# Reading a nanobody interface, mutant by mutant

One phenylalanine, on a strand of a bacterial TIGR02450 family Trp-rich protein, touches all three binding loops of our starting nanobody. What should surround it?

Target: MIHRKKLLRSKWTAINPQNKEKHFIVTQCFKEKGDKIKTVKLEAVYSKKSSFIEWSELQDNEKWLQGWQ

Starting nanobody: QVQLVESGGGSVQAGGSLRLSCAASGRTSSLRLMAWFRQAPGKERENVAVILWRSGFAYYAESVKGRFTISRDNAKNTVYLQMNSLKPEDTAVYYCAATTKLGVGQHHPSYYDYWGQGTQVTVSS

Here is the predicted structure of the unmutated complex.
Amino acid sequence: MIHRKKLLRSKWTAINPQNKEKHFIVTQCFKEKGDKIKTVKLEAVYSKKSSFIEWSELQDNEKWLQGWQ
Amino acid sequence: QVQLVESGGGSVQAGGSLRLSCAASGRTSSLRLMAWFRQAPGKERENVAVILWRSGFAYYAESVKGRFTISRDNAKNTVYLQMNSLKPEDTAVYYCAATTKLGVGQHHPSYYDYWGQGTQVTVSS
Repeated sequence: MIHRKKLLRSKWTAINPQNKEKHFIVTQCFKEKGDKIKTVKLEAVYSKKSSFIEWSELQDNEKWLQGWQ
Repeated sequence: QVQLVESGGGSVQAGGSLRLSCAASGRTSSLRLMAWFRQAPGKERENVAVILWRSGFAYYAESVKGRFTISRDNAKNTVYLQMNSLKPEDTAVYYCAATTKLGVGQHHPSYYDYWGQGTQVTVSS
């Protein structure tokens, strides 16, 4: 489990990669009112394509591994 | 259900500007993202810009960064695409799209649940 303060620029691996997009970097974090991060922008290393995802999705270790593995 | 209606398309000379609008109606409270896509003749539909429905944070395709701006007016349930410094290669049908979910793959058209009818943008040299 990653600490919220270390989330920006953290590295992630998709367990079931799509379109050869296996490795990702968090490039932005968005706080909602009440100081909790709810959404991050995740960039695929291979394609440079971004997506907004729920912070809670990165916590799902059936979908995501911390680090590039 | 959500309905999306685009407007603001037209013809303009290269270097010009257009502003597209996408009005959302229906059950808009569940929306998470809205996006603009475009499709030129003989090409696949491609993502242009994506915006978070509530917060207004956005990202852009590389080909339009610095020229196009996506924005929203949640009081009117409307998203805009301001297109500046238009080029002939921007000629396409522009589509508004929306979804109730967040996840990887937002540049793919299949990610989005709701679509507008499209509006033609033609940029002449």

That phenylalanine is the target's F52. Numbering is sequential along each chain, with no antibody scheme. Mutated residues always belong to the binder, and the partners they touch belong to the target. Every structure and outcome here comes from computation, untested by experiment. Each mutant is compared with the working design, the best so far.

## V104->P, H107->G

In CDR3, V104 rests on F24 and W64, and H107 on K49. How does this mutant fare?

Prediction: It fares worse. Proline keeps both aromatic partners, but glycine loses K49, and binder Y59 loses its S50 hydrogen bond. Reduced contact may explain the decline.

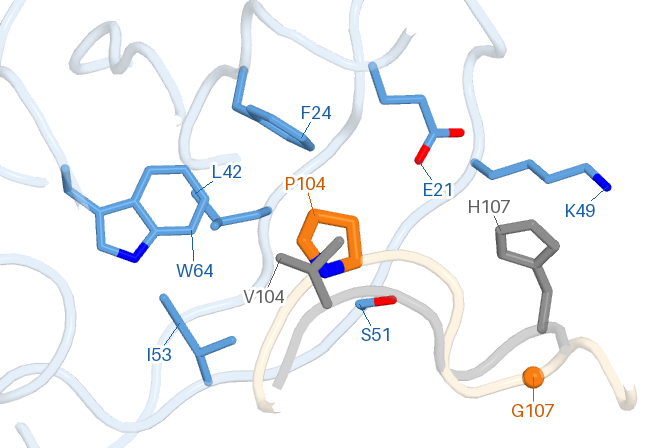
V104->P and H107->G near F24, K49 and W64, with old side chains gray, new ones orange and target residues blue. Only one of the repeated predictions is pictured each time, with dashes for its possible hydrogen bonds; a bond that most other predictions lack is treated as absent in the text.

## L33->R, L52->I, Y59->R, L102->R

All four touch target F52, and Y59 also hydrogen-bonds to the S50 backbone. Does binding rise, fall or hold?

Prediction: It falls sharply, with no reliable placement. Three new charges probably suit the nonpolar ring poorly.

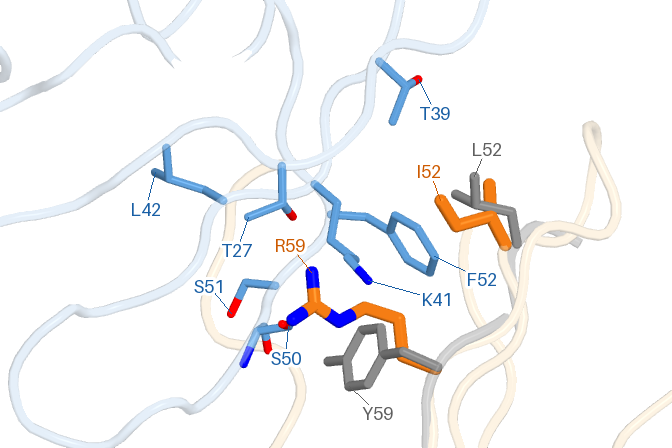
Y59->R and L52->I, overlaid on the earlier pose, near target T39, S50 and F52.

## L52->F, G103->W, G105->N, Q106->K

L52 touches T39 and F52. G103 and Q106 hydrogen-bond to the F52 backbone, and G105 to S51. Is the interaction hurt?

Prediction: Yes, badly, and the pose is uncertain. Replacing glycines may crowd this close backbone approach.

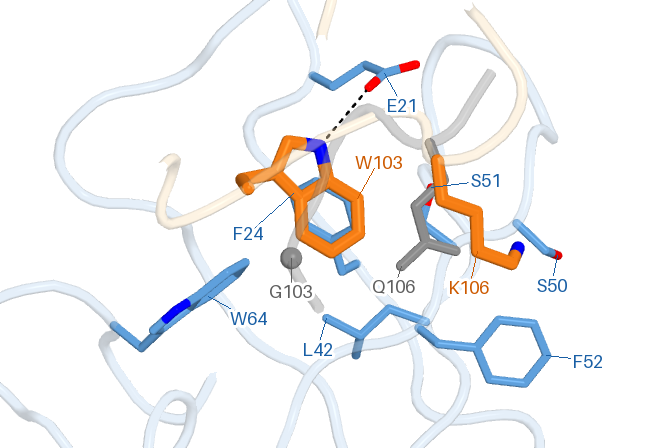
G103->W and Q106->K near target S51, F52 and W64.

## L52->D, V104->R

L52 in CDR2 lies against T39 and F52, and V104 against F24 and W64. Improvement or regression?

Prediction: An improvement, giving a new working design. Aspartate still touches F52. Arginine keeps both rings, reaches Q18 and hydrogen-bonds to the N16 and E21 backbones. Binder R54 also gains a salt bridge with target E32. The broader interface may help, though neither mutation is tested alone.

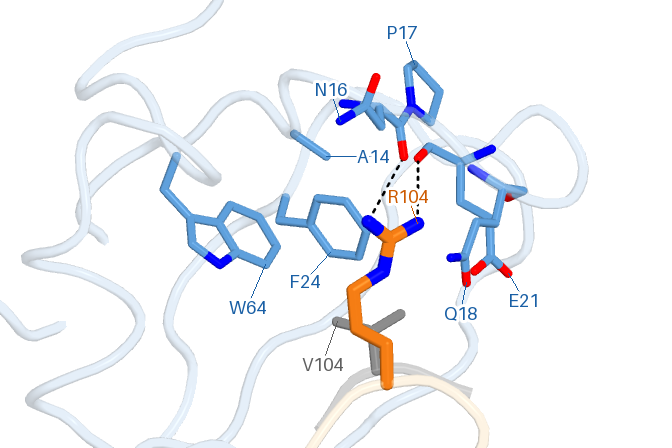
V104->R near target N16, E21, F24 and W64.

## R54->K, F57->M, A58->W

R54 touches F30 and pairs with E32, F57 covers Q28, C29, F30 and F52, and A58's backbone bonds to K41. What happens to recognition?

Prediction: It looks essentially the same, so the working design stays. Lysine keeps the salt bridge, tryptophan the backbone bond, and methionine touches Q28, T39 and F52, perhaps preserving enough of the old chemistry.

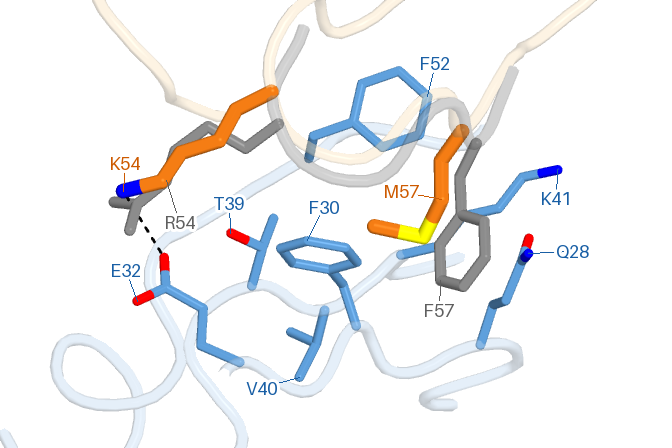
F57->M and R54->K near target Q28, F30, E32 and F52.

## S55->Y, F57->W, R104->Y

S55 and F57 share F30, while R104 spans the aromatic pair and the N16 and E21 backbones. How does this mutant fare?

Prediction: It fares worse. The tyrosines hydrogen-bond to target E32 and E21, and tryptophan keeps F30. However, binder R32 loses its E54 salt bridge, and binder L33 and D52 leave F52, which may outweigh the gains.

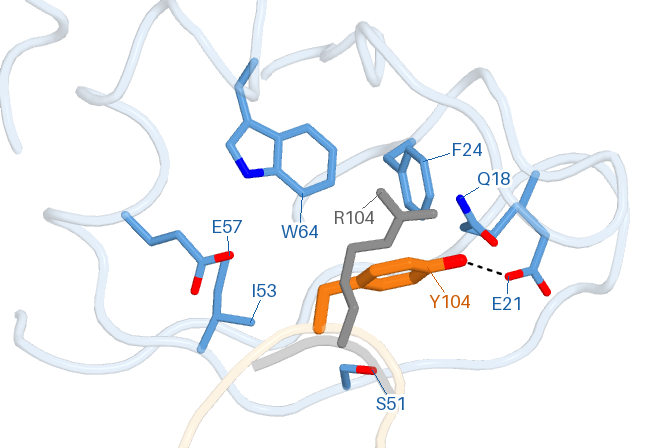
R104->Y near target E21, F24 and W64.

## R54->H, S55->D, G103->L

R54 pairs with E32, S55 touches F30, and G103 bonds backbone to backbone with F52. Does binding rise, fall or hold?

Prediction: It drops steeply, leaving no dependable pose. Leucine may not fit at 103, and aspartate may repel target E32.

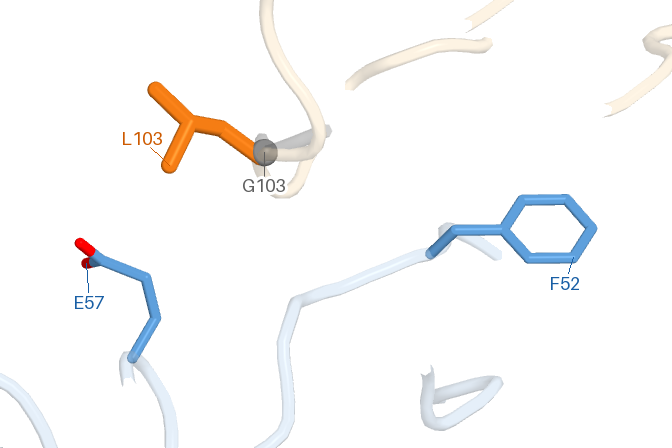
G103->L near target F52 and E57.

## S55->F, Y59->E, Q106->D

S55 meets F30, Y59 meets S50 and F52, and Q106 meets S51 and F52. Is the interaction hurt?

Prediction: Yes, severely, with no convincing placement. Exchanging a ring for a charge beside F52 is one plausible cause.

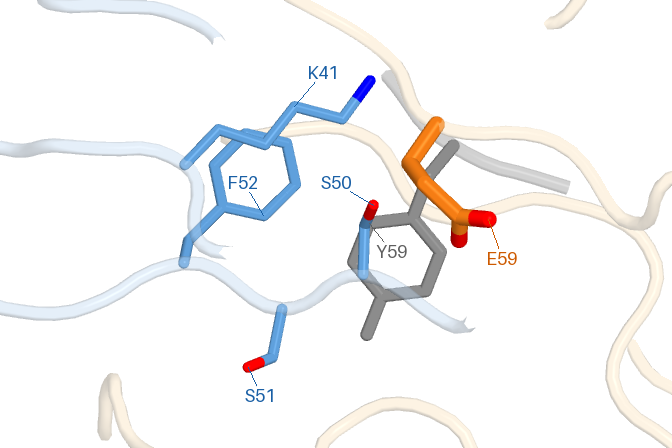
Y59->E near target K41, S50 and F52.

## Q106->D, H107->R, Y111->F

Q106 bonds to the F52 backbone. H107 touches K49 and bonds to the S50 backbone, while Y111 has no stable partner. Improvement or regression?

Prediction: An improvement, and all three carry forward. Both backbone bonds survive, and F111 still lacks a partner. R107 adds a salt bridge with E21, which probably offsets the like charge of K49. So Q106->D alone seems unlikely to explain the previous result.

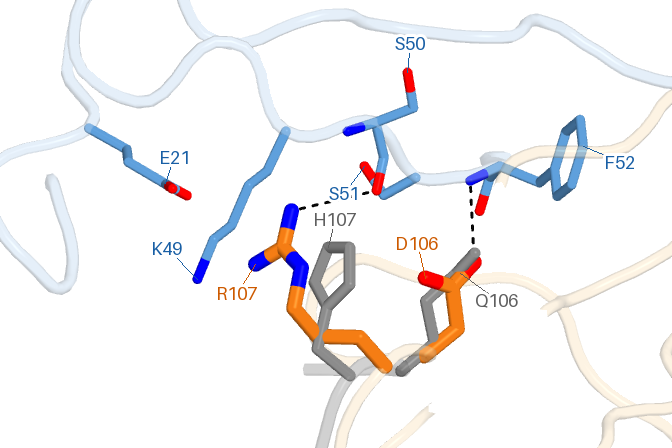
H107->R and Q106->D near target E21, K49 and F52.

## R32->P, L102->I

R32 in CDR1 bonds to T39 and pairs with E54. L102 nestles among T39, F52, I53 and E54. What happens to recognition?

Prediction: It suffers greatly, and the pose is unresolved. Proline cannot supply arginine's bonds, and isoleucine's branching may fit poorly.

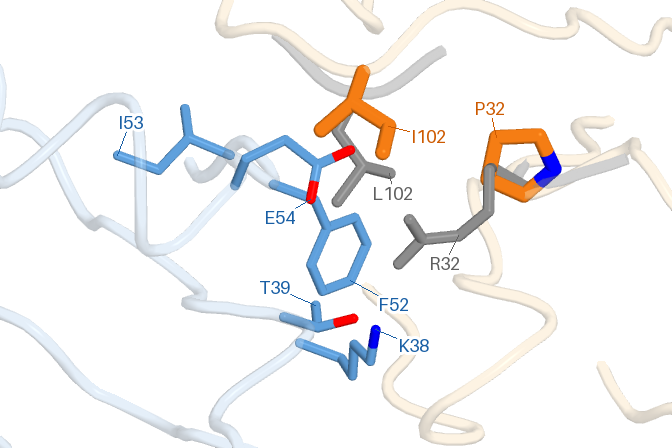
L102->I and R32->P, overlaid on the earlier pose, near target T39, F52 and E54.

## F57->A, D106->Y

F57 covers Q28 through F30 and F52, while D106 touches S51 and bonds to the F52 backbone. How does this mutant fare?

Prediction: Far worse, without a trustworthy pose. Alanine probably leaves the ring's patch uncovered, and tyrosine may crowd S51.

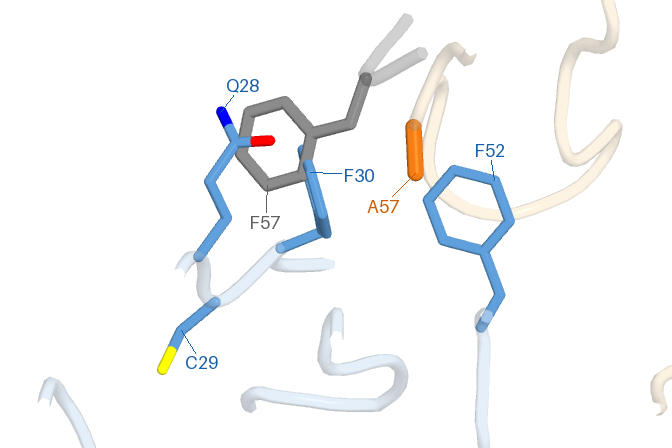
F57->A near target Q28, C29, F30 and F52.

## L102->Y, R104->P, R107->D, P109->E

L102 sits by F52, R104 on F24 and W64, and R107 pairs with E21. P109 has no lasting contact. Does binding rise, fall or hold?

Prediction: It falls a long way, with no settled placement. Among several possible causes, aspartate at 107 would repel E21.

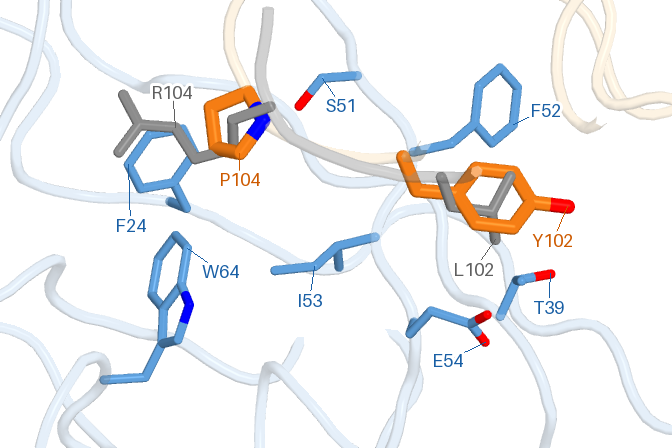
R104->P and L102->Y near target F24, F52 and W64.

## R32->W, L33->I, Y59->D, D106->L

R32 holds T39 and E54, and the other three all contact F52. Is the interaction hurt?

Prediction: Yes, heavily, and no credible pose emerges. Losing the salt bridge and again charging position 59 are both suspects.

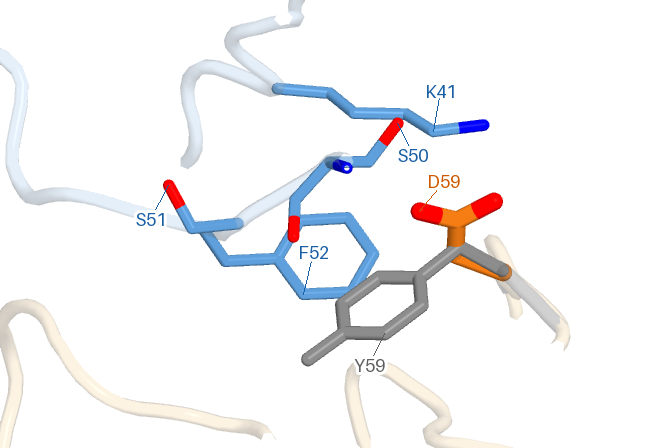
Y59->D, overlaid on the earlier pose, near target S50, S51 and F52.

## L33->I, D52->E, R107->Q

L33 and D52 touch target F52, D52 now hydrogen-bonds to T39, and R107 pairs with E21. Improvement or regression?

Prediction: A large regression. The F52 contacts persist, but glutamate loses the T39 bond, and glutamine keeps only K49. These conservative-looking mutations probably cost important polar links.

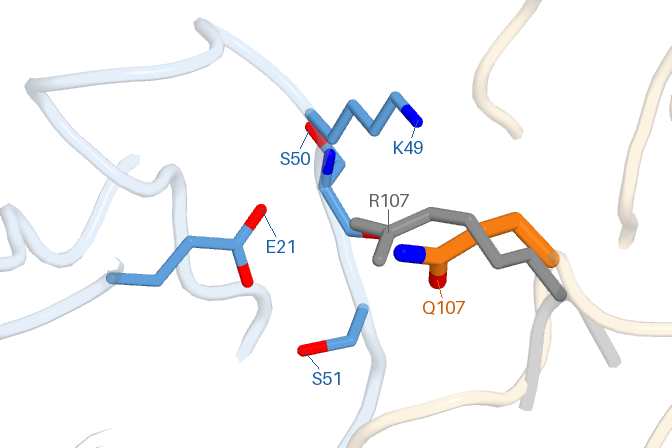
R107->Q near target E21, K49 and S50.

## W53->I, R54->K, Y59->H, H108->Y

W53 has no regular partner, R54 pairs with E32, Y59 lies along S50 through F52, and H108 grazes N19. What happens to recognition?

Prediction: It improves, and this becomes the working design. H59 keeps its neighbours and hydrogen-bonds to the S50 backbone, while Y108 bonds to N19. Binder I53 makes no steady contact. Those new bonds may compensate for K54 giving up the salt bridge to sit on F30, near the like-charged K38.

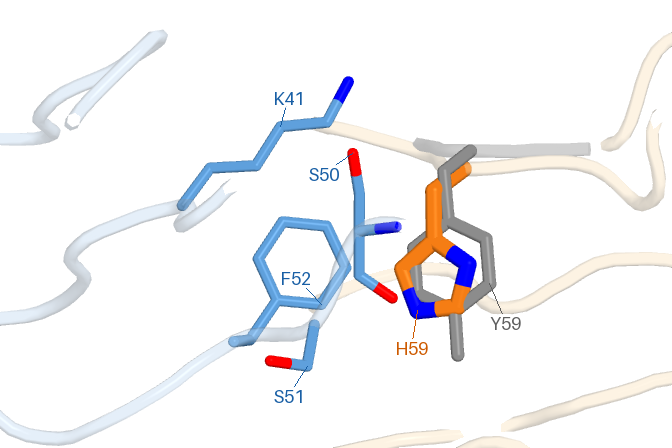
Y59->H near target S50, S51 and F52.

## D52->T, K54->T, R104->N

D52 bonds to T39, K54 rests on F30, and R104 on F24 and W64. How does this mutant fare?

Prediction: Much worse. Asparagine keeps both rings and bonds to S51, but the threonines lose T39 and F30. Binder R32 also releases T39, so a weakened hold there is a plausible reason.

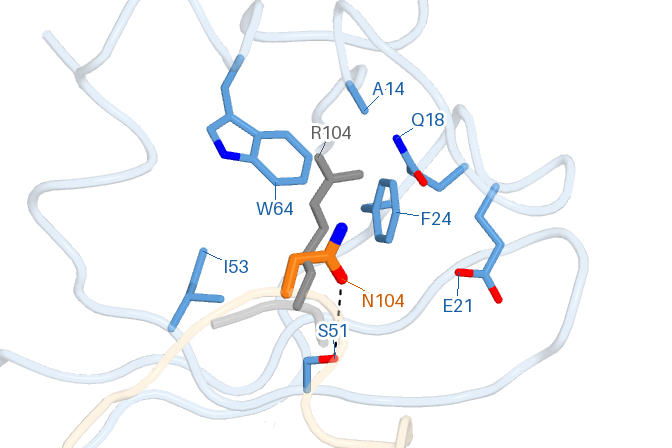
R104->N near target F24, S51 and W64.

## F57->L, A58->T, D106->N

F57 covers Q28 through F30 and F52. A58 bonds to K41, and D106 to the F52 backbone. Does binding rise, fall or hold?

Prediction: It falls sharply. Threonine keeps K41, but leucine loses C29 and F30, asparagine loses its backbone bond, and binder D52 disengages. Methionine at 57 also lost C29 and F30 without an overall penalty, so the other losses may matter more.

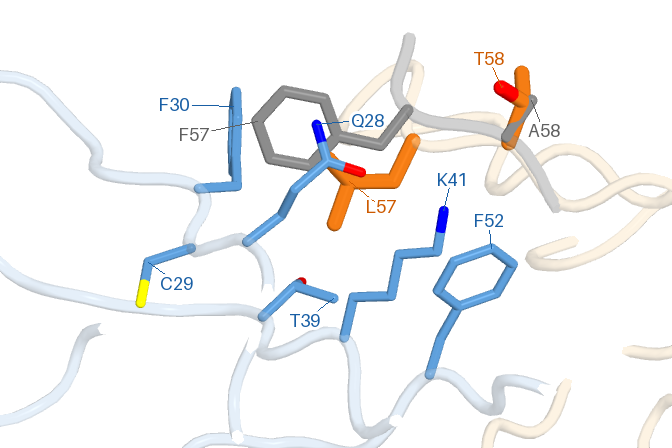
F57->L and A58->T near target F30, K41 and F52.

## R32->Q, L102->R, R107->Y

R32 bonds to K38, T39 and E54, L102 sits by F52, and R107 pairs with E21. Is the interaction hurt?

Prediction: Yes, greatly. Glutamine only brushes E54, and R102 takes over that salt bridge and the T39 bond. Tyrosine hydrogen-bonds to E21, while binder D52 loses T39. The substitute bonds apparently cannot match the original network.

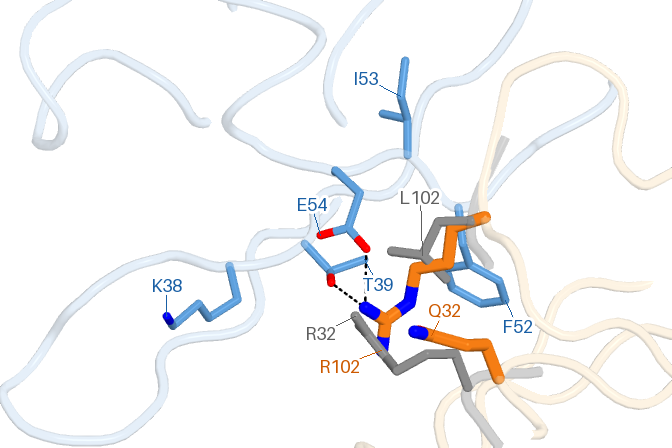
L102->R and R32->Q near target T39, F52 and E54.

## What does this target want?

The best design carries L52->D, W53->I, R54->K, Y59->H, V104->R, Q106->D, H107->R, H108->Y and Y111->F. It is predicted to bind far better than the start, with a confidently modelled interface.

Final nanobody: QVQLVESGGGSVQAGGSLRLSCAASGRTSSLRLMAWFRQAPGKERENVAVIDIKSGFAHYAESVKGRFTISRDNAKNTVYLQMNSLKPEDTAVYYCAATTKLGRGDRYPSFYDYWGQGTQVTVSS

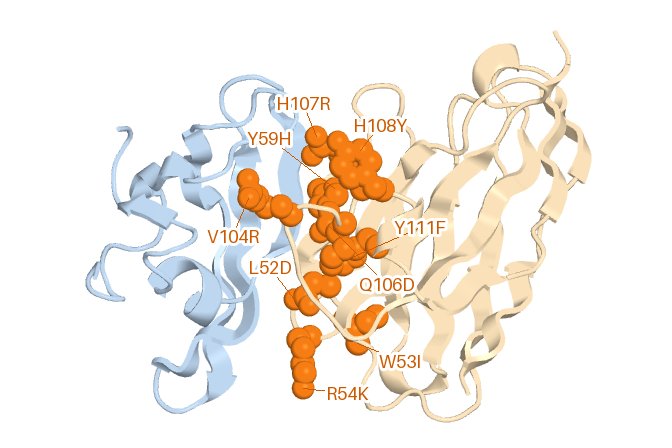
The final complex, with the target pale blue, the binder pale orange and changed side chains as orange spheres.

Because mutations come in groups, single-position lessons remain inferences. The predictions favor enclosing target F52 with binder L33, V50, F57, L102 and a ring at 59, such as histidine. They favor glycine at 103 and aspartate or glutamine at 106 for bonding to its backbone.

Around that centre, they favor binder R32 pairing with target E54, binder D52 bonding to T39, and binder R107 pairing with E21. Arginine's long chain at 104 covers target F24 and W64, while tyrosine at 108 reaches N19.

They disfavor bulk at 103, charged replacements at 59, alanine at 57, and giving up L102 or the arginines at 32 and 107.